The starting design is an antibody Fv that sits against a haloacid dehalogenase-like hydrolase from Rubrobacteraceae, covering a short helix and the loops beside it.

Target sequence: MNVFFDIQGTLVCGGRARPHVREVFETLTREGHRVYLWSSGGRAYANSAAALLGVEDLVLECFSKSSYLPVSVDFVVDDYPDLVAMHGGHTVPFFDGDPEDDGLLAALDAVRKAAANGYSPDG

Starting design: VH: EVQLVQSGAEVKKPGESLKISCKGSGYISNNYFIGWVRQMPGKGLEWMGIINIYKGRTRYSPSFQGQVTISADKSITTAYLQWSSLKASDTAMYYCARGWFTNLFPYWGQGTLVTVSS VL: DIVMTQTPLSSPVTLGQPASISCRSSQSLLKKEHNTFLSWLQQRPGQPPRLLIYDASNRASGVPDRFSGSGAGTDFTLKISRVEAEDVGVYYCMQNHLLSATFGGGTKVEIK

All structures and outcomes here come from a structural model, so they are plausible predictions that no experiment has checked. Binder residues carry H: for the heavy chain or L: for the light chain and are numbered sequentially along each. Residues without a prefix belong to the target.

The helix runs from Asp82 to His87. CDR-H2 holds its far end through hydrogen bonds to the target backbone: H:Asn52 to Met86, H:Arg57 to Ala85, and H:Lys55 to His87 and the loop residue Asp74. H:Arg59 forms a salt bridge with Asp82, while H:Phe33 and L:Leu99 rest against Met86. CDR-H1 and CDR-H3 lie along the loop from Lys65 to Val73, and CDR-L1 reaches Gln8 and Ser40. Each trial is compared with the parent, meaning the best design so far.

Trial 1 makes the change H:p.Trp100Pro and ranks about level with the parent. The tryptophan in CDR-H3 lies against Ser67 and Tyr68, and the much smaller proline reaches both as well as Ser66. CDR-H1 adjusts its contacts along the same loop, while L:Asp55 loses its hydrogen bond to Ser66. A large aromatic ring seems unnecessary here, but with no clear gain the parent stays.

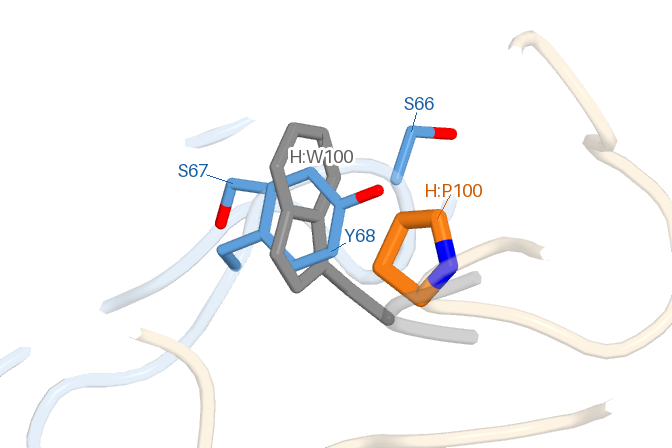
H:p.Trp100Pro is shown with the old side chain in gray, the new one in orange, and target residues Ser66, Ser67 and Tyr68 in blue. Dashes in these pictures mark polar contacts in a single prediction; the discussion ignores those that don't recur across predictions.

In trial 2, H:p.Pro106Glu leaves the ranking essentially unchanged. Neither residue makes lasting contact with the target from this CDR-H3 position, which may be why a new charge matters so little. The change is not kept.

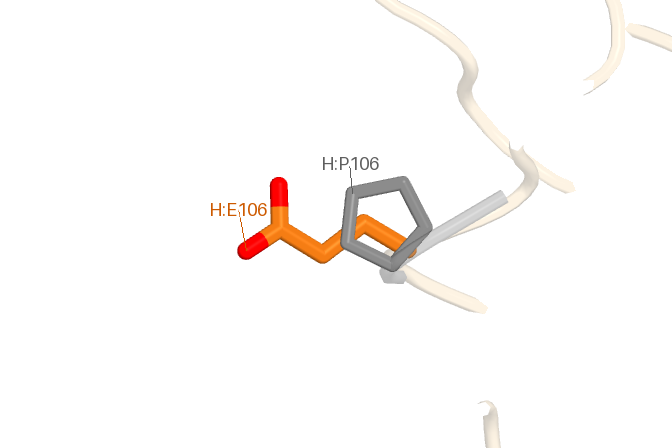
H:p.Pro106Glu is shown with no target residue near enough to draw.

Trial 3, H:p.Lys55Met/L:p.His34Ala, ranks far lower. In the parent, H:Lys55 donates hydrogen bonds to the backbone of Asp74 and His87, whereas L:His34 has no persistent contact. Methionine has a similar reach to lysine but cannot donate such bonds, making it the likelier cause. The changes are not separated, however, and the variant cannot be placed reliably on the target. Both are discarded.

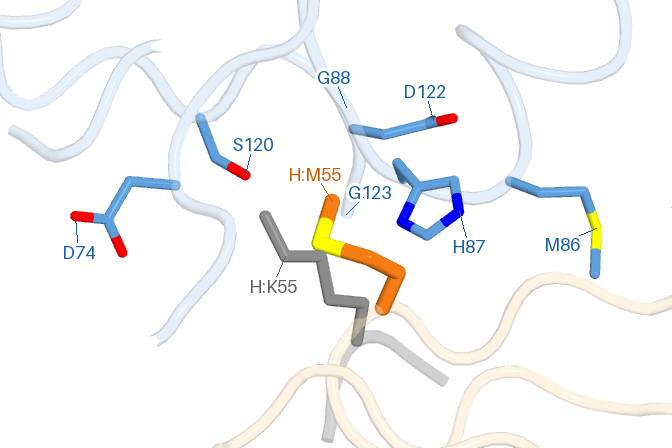
H:p.Lys55Met is shown among target residues including Asp74, Met86, His87 and Gly88.

With L:p.Phe37Tyr, trial 4 ranks about the same as the parent. The CDR-L1 ring still lies against Ser40, and its new hydroxyl adds a hydrogen bond to that residue. Meanwhile H:Leu104 and L:Asp55 lose their contacts with Ser66, perhaps offsetting the gain. The phenylalanine remains.

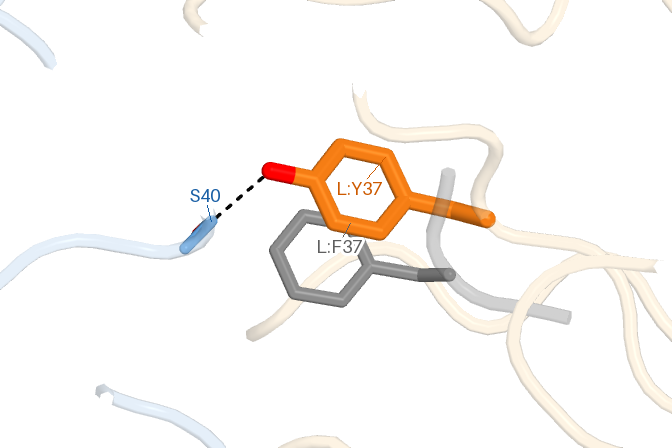
L:p.Phe37Tyr is shown beside target Ser40.

Trial 5 introduces H:p.Ile50Tyr, and the design ranks lower. The isoleucine in CDR-H2 only grazes Met86, and with tyrosine the model finds no dependable arrangement of the complex. One reading is that the larger ring crowds the binder residues gathered around Met86, since a light contact need not mean spare room. The parent is retained.

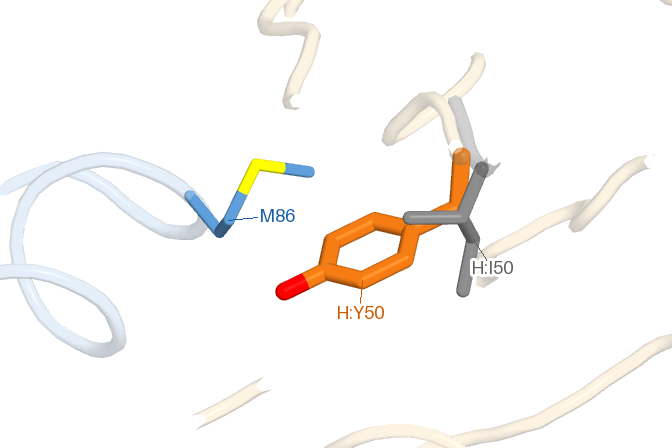
H:p.Ile50Tyr is shown beside target Met86.

The pair H:p.Asn31Trp/H:p.Lys55Tyr ranks lower in trial 6 and is set aside. In the parent, H:Asn31 touches Val73 and H:Lys55 bonds to the target backbone, but the variant's placement is too uncertain to assign new contacts. Either bulky ring could be responsible. Still, this is a second decline involving the lysine, which suggests that its slender, positively charged side chain matters.

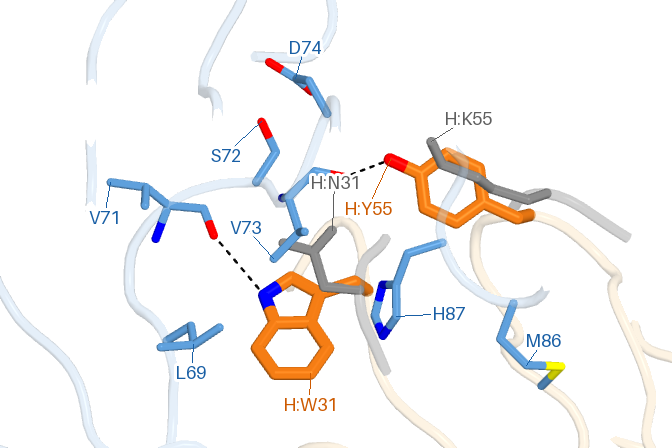
H:p.Asn31Trp/H:p.Lys55Tyr is shown with target residues including Ser72, Val73, Asp74 and His87.

Trial 7, H:p.Arg57Phe, ranks lower than the parent. The arginine lies along Met86 and hydrogen-bonds to the backbone of Ala85. The C-terminal end of a helix exposes carbonyl oxygens and generally suits a positively charged donor. Phenylalanine offers neither charge nor donor, which may explain why no convincing complex emerges. The arginine stays.

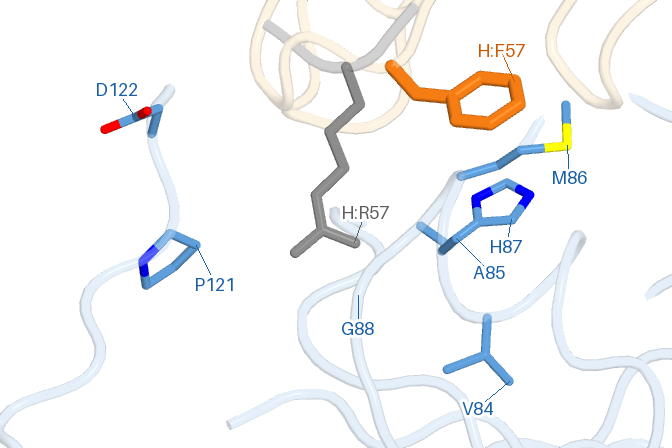
H:p.Arg57Phe is shown with target residues including Val84, Ala85, Met86 and His87.

In trial 8, L:p.Asn35Val ranks higher. Valine in CDR-L1 keeps the contact with Ser40 but gives up the asparagine's hydrogen bond to its backbone. Elsewhere H:Lys55 gains a bond to the Val73 backbone, H:Trp100 settles against Ser66 and L:His97 meets Tyr80, while the bond from L:Asp55 to Ser66 disappears. The branched valine may steady its loop and improve the seating of the whole Fv. This variant becomes the parent.

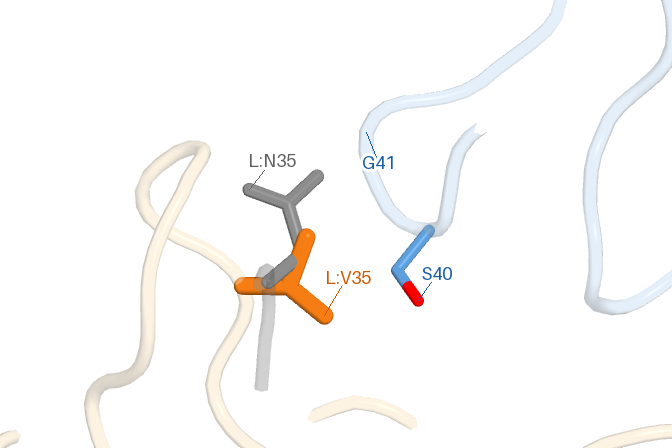
L:p.Asn35Val is shown beside target Ser40 and Gly41.

Trial 9 combines H:p.Trp100Pro/L:p.Lys32Arg/L:p.Glu33Asp and comes out roughly even with the parent. Proline touches Ser66 and Ser67 but lacks the tryptophan's contact with Tyr68 and its bond to the Ser66 backbone. L:Lys32 has salt bridges to Asp6 and Asp79; arginine keeps only the latter, trades a bond to the Gln8 backbone for one to Tyr80, and reaches Phe94. At L:33, the shorter aspartate still bonds to Ser39 but no longer to the backbone of Ser40 and Gly41, and its negative charge remains close to Asp6. These exchanges bring no net benefit, and none is carried forward.

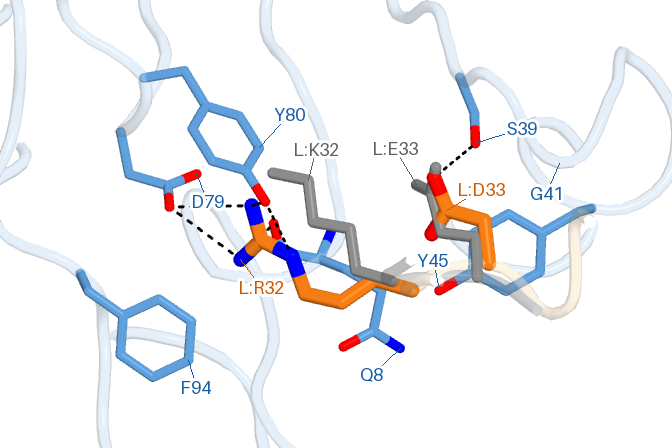
L:p.Lys32Arg/L:p.Glu33Asp is shown with target residues including Gln8, Ser39, Asp79, Tyr80 and Phe94.

H:p.Arg57Leu, in trial 10, ranks far lower and is dropped. The parent's arginine rests on Met86 and His87 while bonding to the Ala85 backbone, and the leucine variant has no trustworthy position on the target. An aliphatic replacement has now lost ground as an aromatic one did, so nonpolar surface alone appears insufficient here.

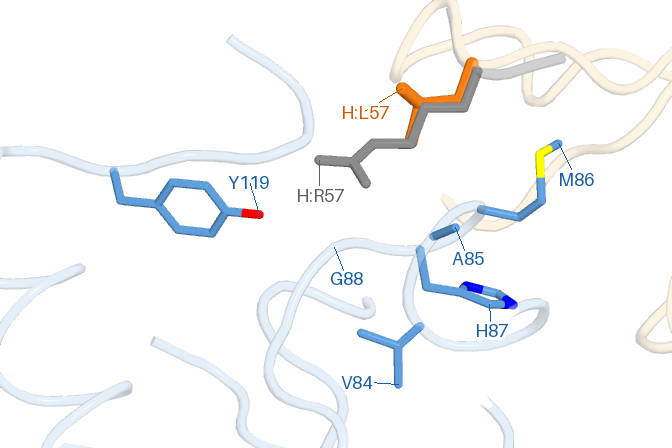
H:p.Arg57Leu is shown with target residues including Ala85, Met86, His87 and Tyr119.

Trial 11 joins H:p.Trp100Pro/L:p.Leu98Ile, and the result ranks higher. Proline gives up the bond to the Ser66 backbone but stays against Ser66, Ser67 and Tyr68. Nearby, H:Asn31 gains a bond to the Ser67 backbone and H:Tyr107 meets Tyr68, although H:Asn30 loses its bond to the Val73 backbone. In CDR-L3, leucine contacts Tyr80 and Leu83, whereas isoleucine merely brushes Tyr80.

These contacts do not clearly explain the gain. Proline alone makes little difference in the starting design, so the benefit may come from the isoleucine or from the combination in this parent. Both changes are carried forward.

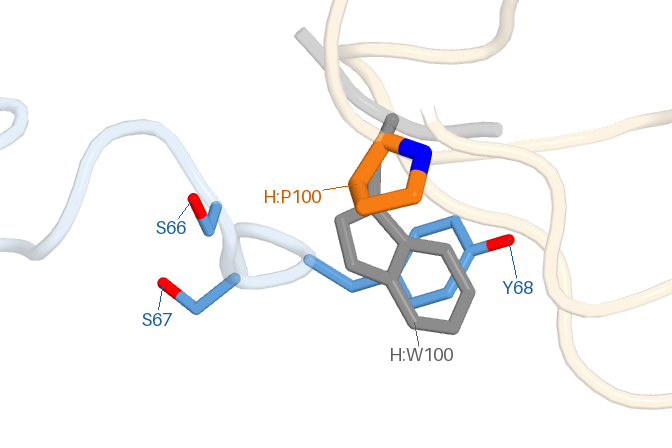
H:p.Trp100Pro is shown against target Ser66, Ser67 and Tyr68.

For trial 12 the change is L:p.His34Gly, which ranks higher and gives the next parent. Neither residue holds a contact with the target, so the effect is presumably indirect. Glycine permits backbone angles that other residues disfavor and may let CDR-L1 turn more comfortably. Its neighbor L:Glu33 loses bonds to Ser39 and the Ser40 backbone, while H:Lys55 comes against His87, H:Phe101 meets Leu83 and H:Asn103 bonds to Ser66. The histidine's dispensability also adds to the suspicion that losing the lysine is what hurts in trial 3.

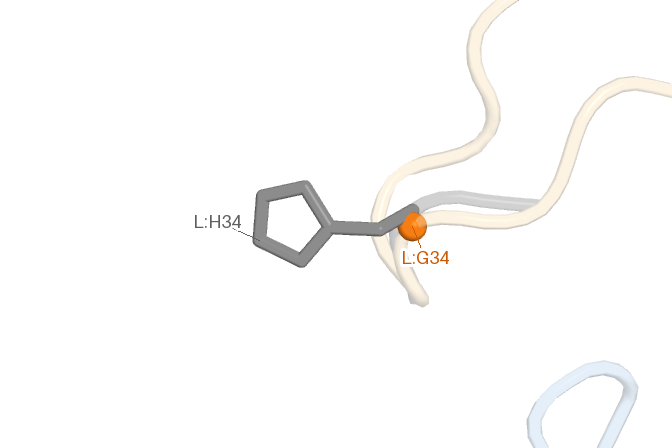
L:p.His34Gly is shown with no target residue within drawing range.

Trial 13, H:p.Asn30Pro/H:p.Tyr54Leu/H:p.Tyr107Leu, ranks higher than the parent. Proline in CDR-H1 keeps the asparagine's contacts with Val71 and Ser72 and extends them to Pro70. The tyrosines at H:54 and H:107 touch Gly123 and Tyr68 respectively, but neither leucine stays in contact with the target. The recently gained contacts of H:Phe101 and H:Asn103 also lapse. A rigid, nonpolar proline plausibly suits Pro70 and Val71, though this trial cannot assign the credit to any single change. All three pass into the parent.

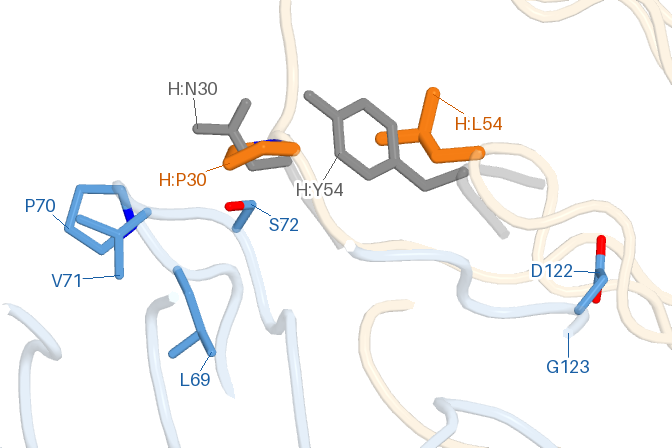
H:p.Asn30Pro/H:p.Tyr54Leu is shown with target residues including Pro70, Val71, Ser72 and Gly123.

In trial 14, H:p.Pro30Thr/H:p.Pro100Thr ranks far lower. H:Thr30 leaves Pro70 and Val71, lying instead against Ser72 and Val73 and forming hydrogen bonds with the Val73 backbone and with His87. H:Thr100 keeps Ser66 but loses Ser67 and Tyr68. Even with further bonds from H:Asn31 to the target backbone, the new polar contacts apparently fail to replace the fit or rigidity of one or both prolines. The prolines stay.

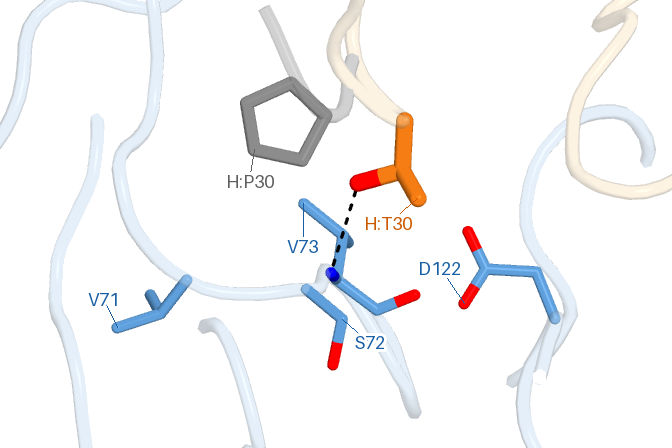
H:p.Pro30Thr is shown with the old binder laid onto the new pose, near target Val71, Ser72, Val73 and Asp122.

Trial 15 makes H:p.Pro30Asn/H:p.Arg57Ile and ranks lower, leaving the parent in place. Asparagine gains a bond to the Leu69 backbone but loses Pro70. Isoleucine still lies on Met86 and His87 but cannot bond to Ala85, and the salt bridge from H:Arg59 to Asp82 is lost too. The decline agrees with the other replacements of H:Arg57, although removing the proline may contribute.

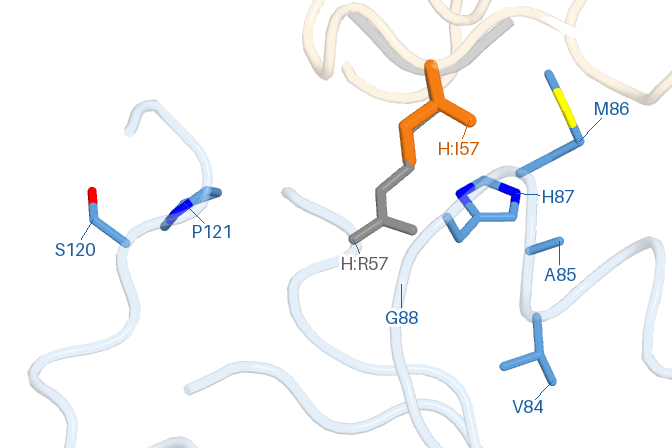
H:p.Arg57Ile is shown with target residues including Ala85, Met86, His87 and Gly88.

The best design overall is that of trial 13, which ranks far higher than the start and has a confidently predicted interface. It carries H:p.Asn30Pro/H:p.Tyr54Leu/H:p.Trp100Pro/H:p.Tyr107Leu and L:p.His34Gly/L:p.Asn35Val/L:p.Leu98Ile.

Final design: VH: EVQLVQSGAEVKKPGESLKISCKGSGYISPNYFIGWVRQMPGKGLEWMGIINILKGRTRYSPSFQGQVTISADKSITTAYLQWSSLKASDTAMYYCARGPFTNLFPLWGQGTLVTVSS VL: DIVMTQTPLSSPVTLGQPASISCRSSQSLLKKEGVTFLSWLQQRPGQPPRLLIYDASNRASGVPDRFSGSGAGTDFTLKISRVEAEDVGVYYCMQNHILSATFGGGTKVEIK

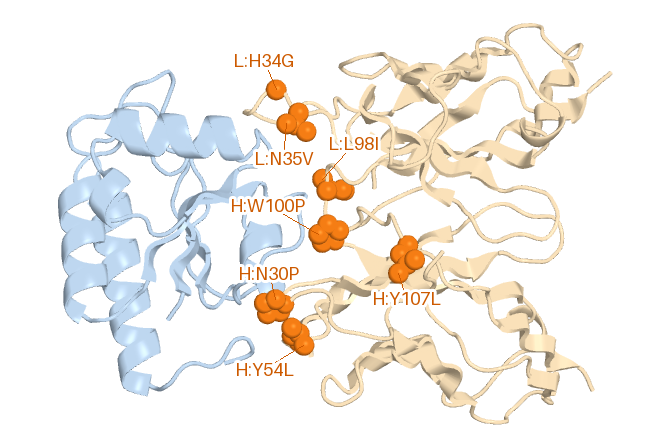
The final complex is shown with the target in pale blue, the binder in pale orange, and side chains that differ from the start as orange spheres.

Against this target, the predictions favor long, positively charged hydrogen-bond donors at the end of the helix: H:Arg57 for the backbone of Ala85, and probably H:Lys55 for that of Val73, Asp74 and His87. Around them, H:Phe33, H:Thr102 and L:Leu99 surround Met86, H:Asn52 bonds to its backbone and H:Arg59 pairs with Asp82, although no trial varies these supporting residues.

Along the loop from Ser66 to Ser72, the favored designs present compact, rigid prolines at H:30 and H:100. In CDR-L1 they place a small nonpolar valine at L:35 against Ser40 and a glycine at L:34, while retaining a positive charge at L:32 near Asp79. The predictions argue against hydrophobic or aromatic substitutes at H:55 and H:57, a bulky ring at H:50, and exchanging both prolines for threonine. They also give little reason to add a hydrogen bond at the expense of the surrounding fit.